The target is a conserved protein from Parvibaculaceae, possibly one domain of it.

Target sequence: MKPDVPLVLQHSFGKLLLEVAPNLTAEYAVGNTSVIGLMMFMSAAEFERGAQLRAEENAEMRAIFEETGGLGLPGDLQKRFGAAAGAREASLLISDLDAENDRLKTLLIELQAALEELDSPPARKLGARIWGFLRQAADKRKLPYPSIG

Starting minibinder: DDELIDAMQEIVDSDDDDDEDMKKLKKSAKKLIKIIKNGDDGSSIDEYFLLIRGIRDILAEAFNKGKKDRRLFILYSALNKV

Co-folded model of the target and the binder:
Amino acid sequence: MKPDVPLVLQHSFGKLLLEVAPNLTAEYAVGNTSVIGLMMFMSAAEFERGAQLRAEENAEMRAIFEETGGLGLPGDLQKRFGAAAGAREASLLISDLDAENDRLKTLLIELQAALEELDSPPARKLGARIWGFLRQAADKRKLPYPSIG
Amino acid sequence: DDELIDAMQEIVDSDDDDDEDMKKLKKSAKKLIKIIKNGDDGSSIDEYFLLIRGIRDILAEAFNKGKKDRRLFILYSALNKV
Repeated sequence: MKPDVPLVLQHSFGKLLLEVAPNLTAEYAVGNTSVIGLMMFMSAAEFERGAQLRAEENAEMRAIFEETGGLGLPGDLQKRFGAAAGAREASLLISDLDAENDRLKTLLIELQAALEELDSPPARKLGARIWGFLRQAADKRKLPYPSIG
Repeated sequence: DDELIDAMQEIVDSDDDDDEDMKKLKKSAKKLIKIIKNGDDGSSIDEYFLLIRGIRDILAEAFNKGKKDRRLFILYSALNKV
């Protein structure tokens, strides 16, 4: 769609900040307008990168689940982790990507707990990969701050 | 919101010695729990939004510093649904 959604949202944020807010006299109206503008700015970033961020996280979690074999995990857990490695989102809709992301994260938390219980060298190595995933995922999901102070 | 409240309450109720990030997190979590439980009729969307973002930022910084805490992982996962 043209003009691109992120461009429309960024332009609208700019208009709210530079043209609308300075012409408001009520402090509560300035505050509300500023939050609306910030939401537009953040929505532009989400539209651009949101599907990719989710797909990349889901792929990394599946790769972690691929490495659970041969660790001595309880059989029921091993089956669930193996199934997670083979599953896919229903579609690239954000709602479908999020549904899979939520399911994989719930399982990943269970895996982290199970690896702590095992505490073997391979379990500690895979556990470290889980914490590395969380660190990277959190960093990539940081929302941009506008450069306006 | 029940999942989010439960995750925050687990952290707030902990007795562990707190570093500065945990102190900030508990303060923000207590405020957000109050807003959610008391309803939104007296609070602006500004305060709710700022608390959510603030908590997410605190968690991201803690993880970037190497914090390894499953309770924080659970809370972060719940916040990503917002």

All structures and binding effects described here are predicted by computer, not measured in a laboratory.

## Trial 1: Positions 56, 67 and 76

The starting design, our first reference, gets tryptophan in place of both Arg56 and Lys67, and leucine in place of Tyr76. Arg56 has no steady partner, Lys67 grazes target Trp131, and Tyr76 rests against target Leu134 and Ala138.

Predicted binding is about the same, so the reference stays. Trp56 lies against target Ala138, Arg141 and Lys142 and hydrogen-bonds to the Ala138 backbone, while Leu76 lets go of Leu134. The two effects may cancel.

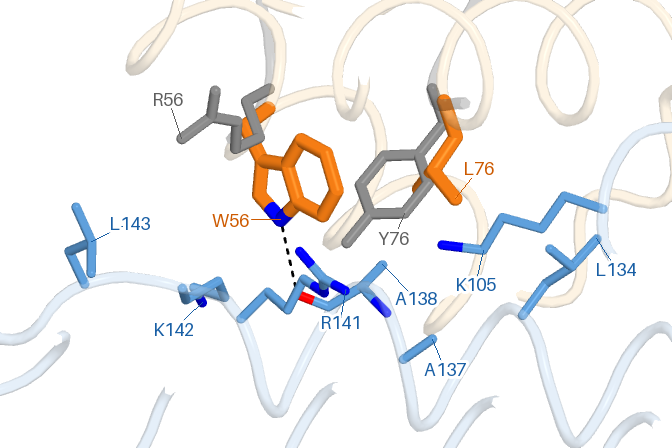
Leucine in place of Tyr76 and tryptophan in place of Arg56, with old side chains gray, new ones orange, and target residues, including Leu134 and Ala138, blue. In every panel, a dashed line is a polar contact in that particular model; the text counts only contacts that most of the models share.

## Trial 2: Positions 64 and 68

Next come lysine in place of Asn64, which brushes target Arg135 and Asp139, and glutamine in place of Lys68, a loop residue lying against target Trp131.

The result is a better predicted binder and becomes the reference. Gln68 keeps the tryptophan contact, and Lys64 forms a salt bridge with Asp139. That pairing of opposite charges is the likelier cause, though neither mutation is tested alone.

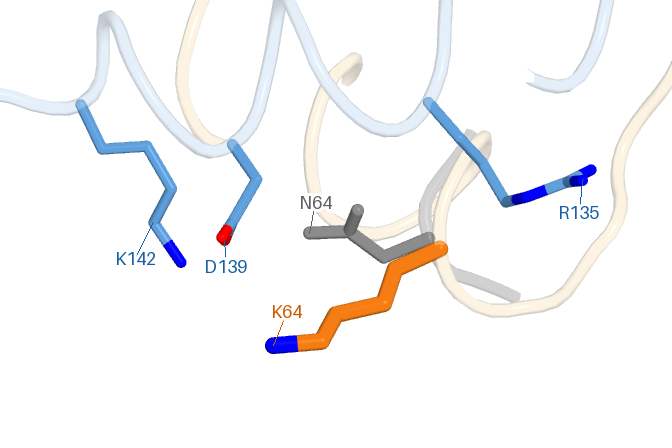
Lysine in place of Asn64, near target Arg135, Asp139 and Lys142.

## Trial 3: Positions 1, 50 and 53

This trial puts serine in place of Asp1, methionine in place of Leu50 and valine in place of Arg53. Asp1 has no lasting target contact. On the binder's third helix, Leu50 skims target Leu38 and Met42, and Arg53 leans on Met42 and Leu143.

This is a predicted gain, and all three mutations enter the reference. Met50 settles against target Val35 and Leu38, while Val53 keeps only Met42. This greasy patch plausibly prefers flexible methionine and uncharged valine.

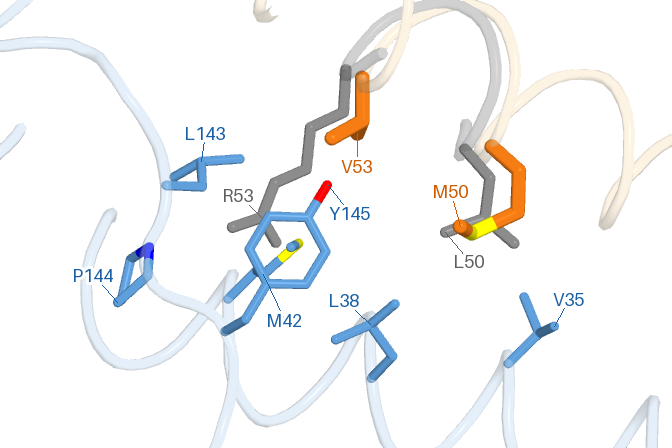
Valine in place of Arg53 and methionine in place of Leu50, near target Val35, Leu38 and Met42.

## Trial 4: Positions 73 and 81

The binder's fourth helix gets tyrosine in place of Phe73 and glutamine in place of Lys81. Phe73 nestles among target Leu108, Ile109, Trp131 and Leu134, and Lys81 touches target Asp102.

The predicted loss is large. Gln81 hydrogen-bonds to Asp102, but Tyr73 leaves Leu108 and Ile109 and bonds to the backbone of target Arg135. Its polar hydroxyl may be pulling the ring out of a hydrophobic pocket.

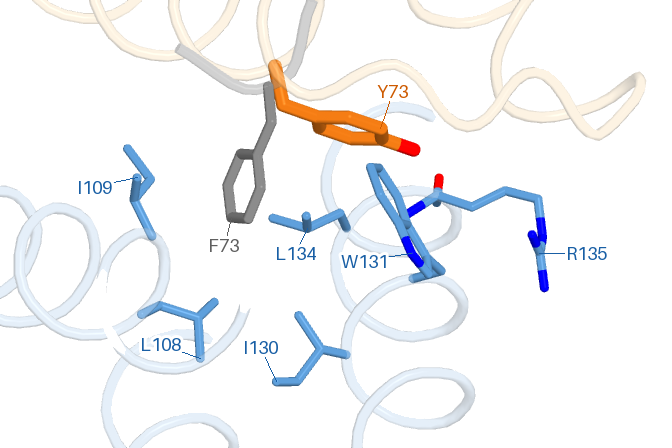
Tyrosine in place of Phe73, near target Leu108, Ile109 and Arg135.

## Trial 5: Positions 6, 73 and 77

Here we have lysine in place of Asp6, methionine in place of Phe73 and valine in place of Ser77. Asp6 has no steady partner, Phe73 fills its pocket, and Ser77 grazes target Lys105 and Ile109.

Predicted binding hardly moves, and the reference stays. Met73 keeps the ring's partners and adds target Gln112, while Val77 sits against Lys105 and Ile109. A flexible nonpolar chain can apparently stand in for the ring.

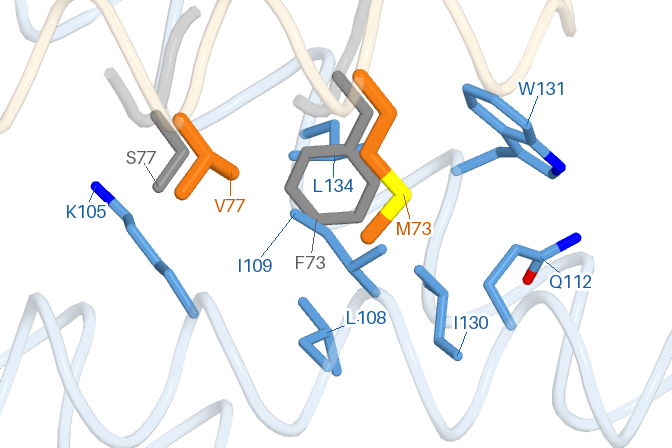
Methionine in place of Phe73 and valine in place of Ser77, near target Lys105, Ile109 and Leu134.

## Trial 6: Positions 40 and 77

Valine in place of Ser77 returns, with glutamate in place of Asp40. The serine lightly touches target Lys105 and Ile109; the aspartate, in a loop, makes no lasting contact.

There is no clear predicted gain or loss. Val77 again fits closely against both residues, so that extra contact seems to be worth little.

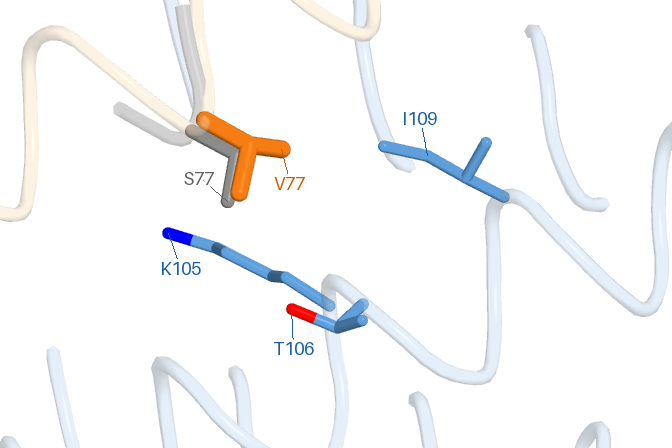
Valine in place of Ser77, near target Lys105, Thr106 and Ile109.

## Trial 7: Positions 63, 68 and 73

The mutations are alanine in place of Phe63, aspartate in place of Gln68 and tyrosine in place of the pocket residue Phe73. Phe63 covers target Leu134, Arg135 and Ala138, and Gln68 meets target Trp131.

This is a far poorer predicted binder. Asp68 gains a salt bridge to Arg135, but Ala63 retains only Arg135 and Tyr73 only Leu134. The lost hydrophobic contact probably outweighs the new charge pair.

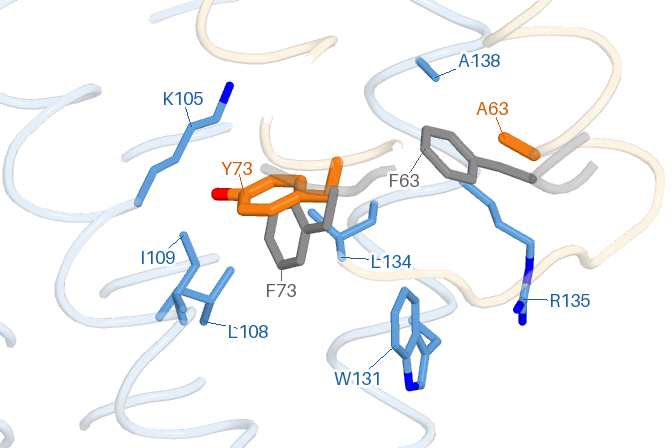
Tyrosine in place of Phe73 and alanine in place of Phe63, near target Trp131, Leu134 and Arg135.

## Trial 8: Positions 70, 73 and 81

The binder gets methionine in place of Arg70, leucine in place of Phe73 in the pocket, and arginine in place of Lys81 beside target Asp102. Arg70 lies along target Ile109 and Ala113, hydrogen-bonds to Gln112 and forms a salt bridge with Glu116.

A predicted loss follows. Met70 keeps its neighbors without the polar bonds, Leu73 trades target Leu108 for Gln112, and Arg81 adds a salt bridge to Asp102. Poorer filling of the pocket is one possible cause.

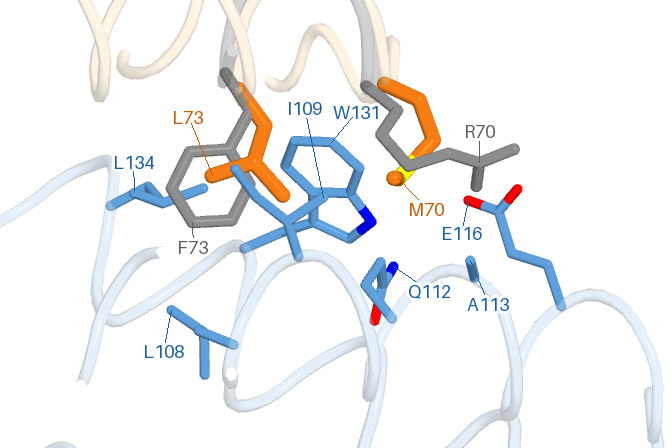
Methionine in place of Arg70 and leucine in place of Phe73, near target Leu108, Gln112 and Glu116.

## Trial 9: Positions 60 and 63

This trial pairs glycine in place of Ala60 with leucine in place of Phe63. Ala60 sits against target Ala138 and Lys142, and Phe63 spans target Leu134, Arg135 and Ala138.

The variant is a poorer predicted binder. Gly60 only skims Ala138, and Leu63 misses Arg135. Reduced coverage may be responsible, and glycine also tends to destabilize helices.

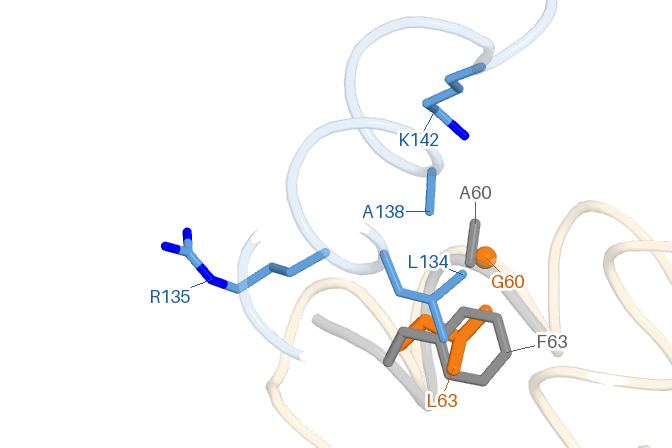
Leucine in place of Phe63 and glycine in place of Ala60, near target Arg135, Ala138 and Lys142.

## Trial 10: Positions 60, 63 and 69

Now come tyrosine in place of Ala60, aspartate in place of Phe63 and valine in place of Asp69. Ala60 and Phe63 both touch target Ala138, while Asp69 brushes target Trp131.

The predicted loss is large, and the binder cannot be placed reliably on the target. With no contacts to inspect, crowding at position 60 and charge on a nonpolar surface at 63 remain guesses.

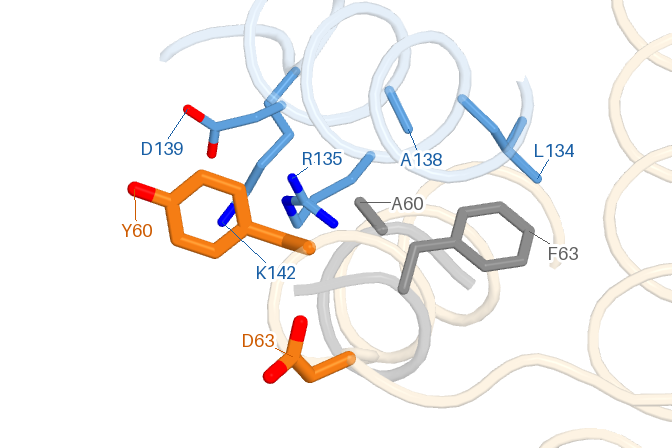
Tyrosine in place of Ala60 and aspartate in place of Phe63, overlaid on the reference pose near target Leu134, Ala138 and Lys142.

## Trial 11: Positions 46, 70 and 77

This variant carries glycine in place of Asp46, glutamate in place of Arg70 and valine in place of Ser77. Asp46 touches target Val35, Arg70 bonds to target Gln112 and Glu116, and Ser77 skims target Lys105 and Ile109.

Predicted binding is essentially unchanged. Gly46 and Glu70 make only glancing contacts, while Val77 again draws closer. Since that valine made little difference earlier, Arg70's polar bonds look dispensable.

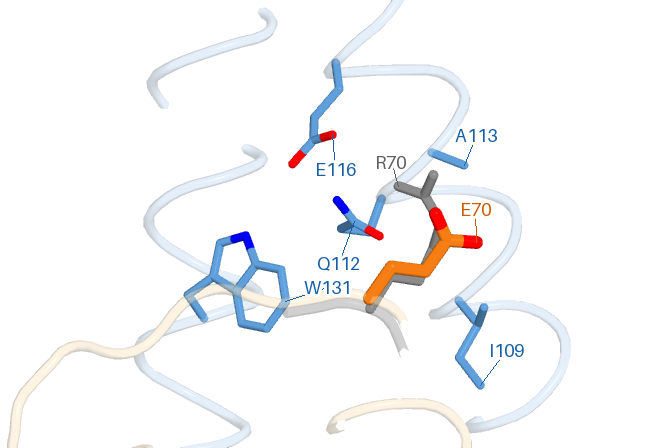
Glutamate in place of Arg70, near target Gln112 and Glu116.

## Trial 12: Positions 69 and 76

The mutations are glycine in place of Asp69, at the edge of target Trp131, and valine in place of Tyr76, which covers target Leu134 and Ala138.

They bring a predicted loss. Gly69 still grazes Trp131, Val76 reaches only Leu134, and binder Lys64 ends up near the like charge of target Lys142. Valine may be too short here, and its branching next to the backbone suits helices poorly.

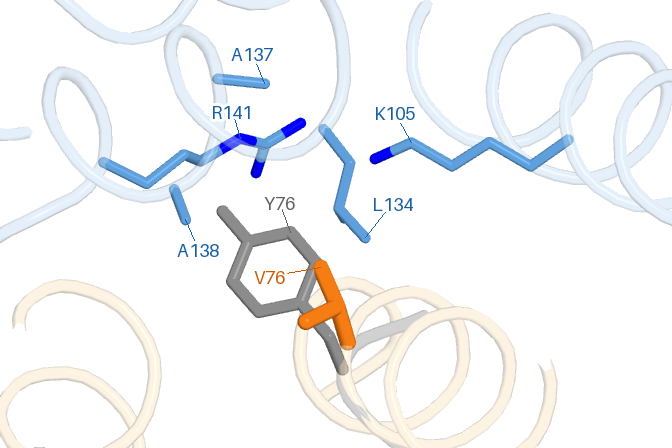
Valine in place of Tyr76, near target Leu134 and Ala138.

## Trial 13: Positions 60 and 74

Next are glutamine in place of Ala60, which faces target Ala138 and Lys142, and leucine in place of Ile74, which touches target Ile109.

The design is a much poorer predicted binder. Leu74 keeps its partner and Gln60 hydrogen-bonds to the Ala138 backbone, but binder Phe63 loses target Leu134 and Arg135. The longer side chain at 60 probably props the helices apart.

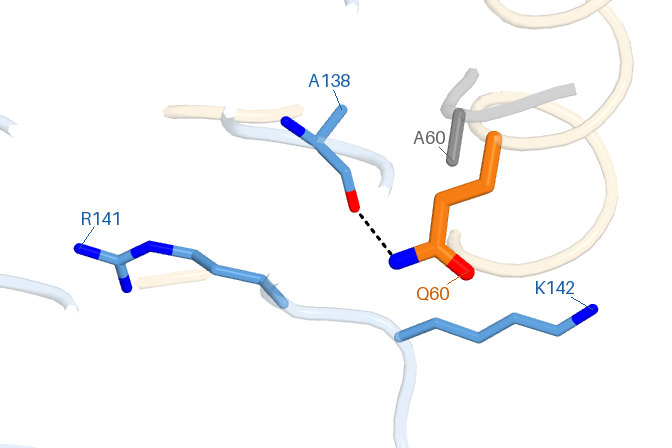
Glutamine in place of Ala60, near target Ala138, Arg141 and Lys142.

## Trial 14: Positions 49, 53 and 76

The binder gets tyrosine in place of both Phe49 and Val53, and isoleucine in place of Tyr76. Phe49 meets target Met39 and Met42, Val53 shares Met42, and Tyr76 lies on target Leu134 and Ala138.

The outcome is a predicted loss. Tyr53 adds target Leu143, but Tyr49 loses Met42 and Ile76 only brushes Leu134. Thinner contact in either area could explain it.

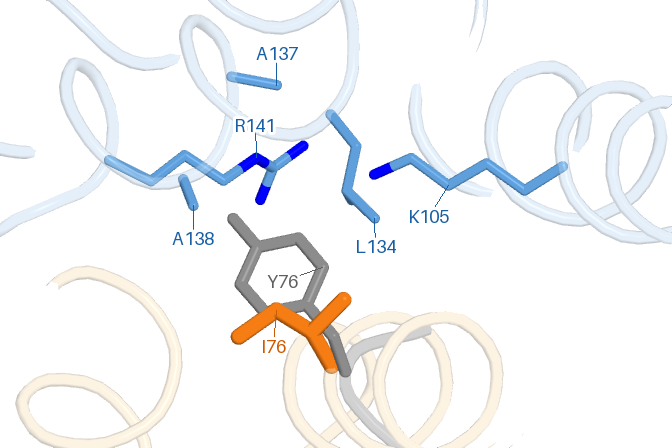
Isoleucine in place of Tyr76, near target Leu134 and Ala138.

## Trial 15: Positions 53, 70 and 73

This trial combines leucine in place of Val53, asparagine in place of Arg70 and tyrosine in place of Phe73. The old residues engage the target's Met42, Glu116 region and hydrophobic pocket, respectively.

It is a far poorer predicted binder, with no dependable structure of the complex to explain why. Suspicion falls on Tyr73, which accompanies a large loss every time, though never alone.

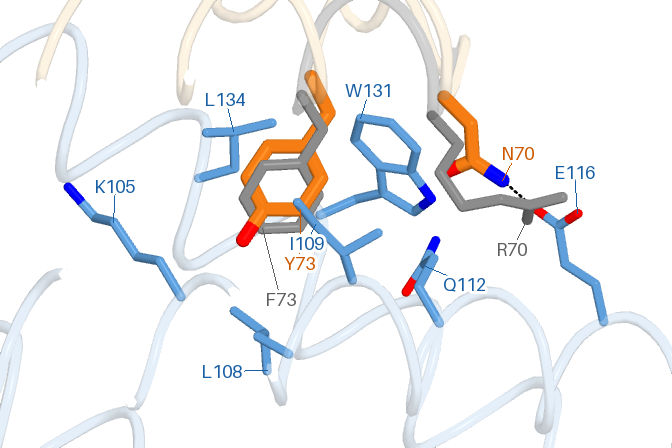
Tyrosine in place of Phe73 and asparagine in place of Arg70, near target Ile109, Glu116 and Trp131.

## Trial 16: Positions 46, 63 and 69

Here the mutations are leucine in place of Asp46, isoleucine in place of Phe63 and valine in place of Asp69. Asp46 touches target Val35, Phe63 covers target Leu134, Arg135 and Ala138, and Asp69 skims target Trp131.

The predicted loss is large. The contacts do not explain it: Ile63 and Val69 keep the same partners, and Leu46 adds target Asn32 and Ile36.

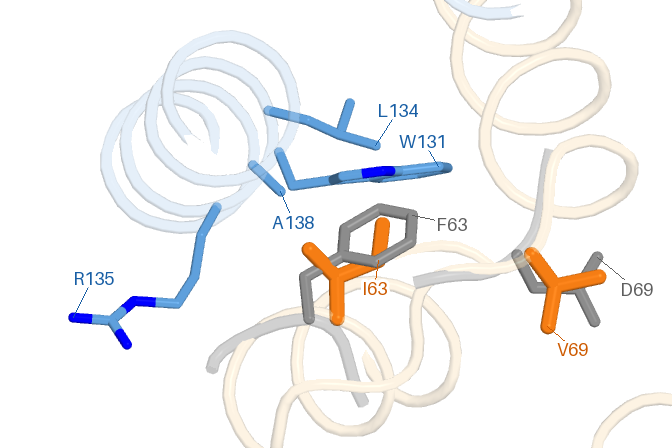
Isoleucine in place of Phe63 and valine in place of Asp69, near target Trp131, Leu134 and Arg135.

## Trial 17: Positions 46, 69 and 80

This variant has phenylalanine in place of Asp46, glutamine in place of Asp69 and serine in place of Asn80. Asp46 rests on target Val35, Asp69 grazes target Trp131, and Asn80 brushes target Lys105 and Arg141.

Predicted binding stays about level. Phe46 spreads over target Val35, Ile36 and Met39, but binder Met50 loses Val35, perhaps an even trade. Gln69 and Ser80 remain peripheral.

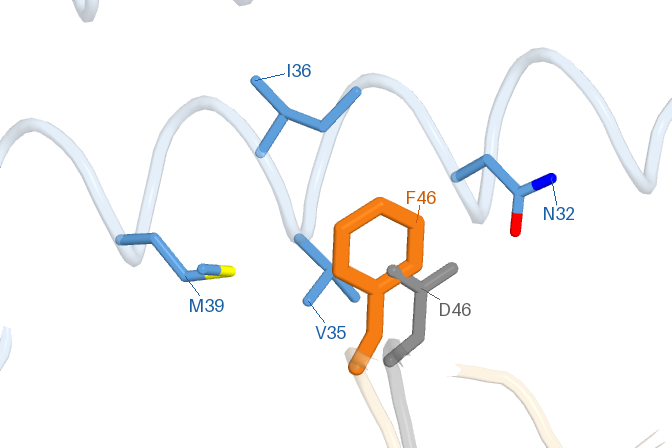
Phenylalanine in place of Asp46, near target Val35, Ile36 and Met39.

## What this target wants

The best design is the reference from trial 3, a better predicted binder than the start. It carries Ser1, Met50, Val53, Lys64 and Gln68.

Final sequence: SDELIDAMQEIVDSDDDDDEDMKKLKKSAKKLIKIIKNGDDGSSIDEYFMLIVGIRDILAEAFKKGKQDRRLFILYSALNKV

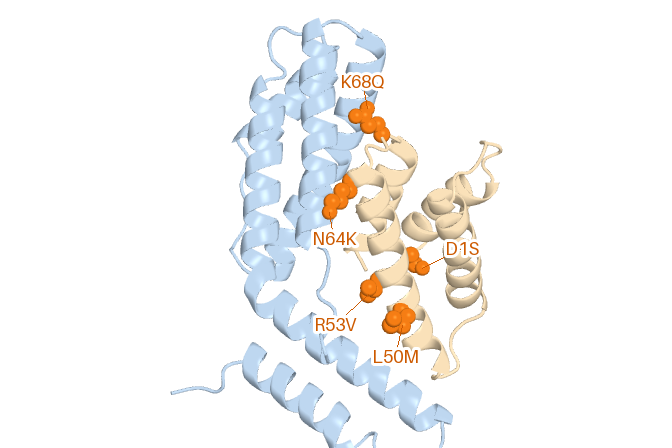
The final complex, with the target pale blue, the binder pale orange and side chains that differ from the start as orange spheres.

The predictions favor a hydrophobic center on the binder's third and fourth helices: phenylalanine at 63, small alanine at 60, and phenylalanine or perhaps methionine at 73, in the pocket formed by target Leu108, Ile109, Trp131 and Leu134. Tyrosine suits position 76, although leucine is tolerated in a variant that also has Trp56.

Around that center, they favor nonpolar Phe49, Met50 and Val53 against the target's Val35 to Met42 patch, and Lys64, together with Gln68, near target Asp139 and Trp131. The Lys64 salt bridge is not a steady feature of the final model. Binder positions 46, 70, 77 and 80 appear more forgiving.

Because the mutations come in groups, individual effects are inferred. Still, the predictions argue against tyrosine at 73, glycine or bulky residues at 60, valine or isoleucine at 76, and replacing the ring at 63. New hydrogen bonds and salt bridges do not rescue predicted binding when the central phenylalanines lose their fit.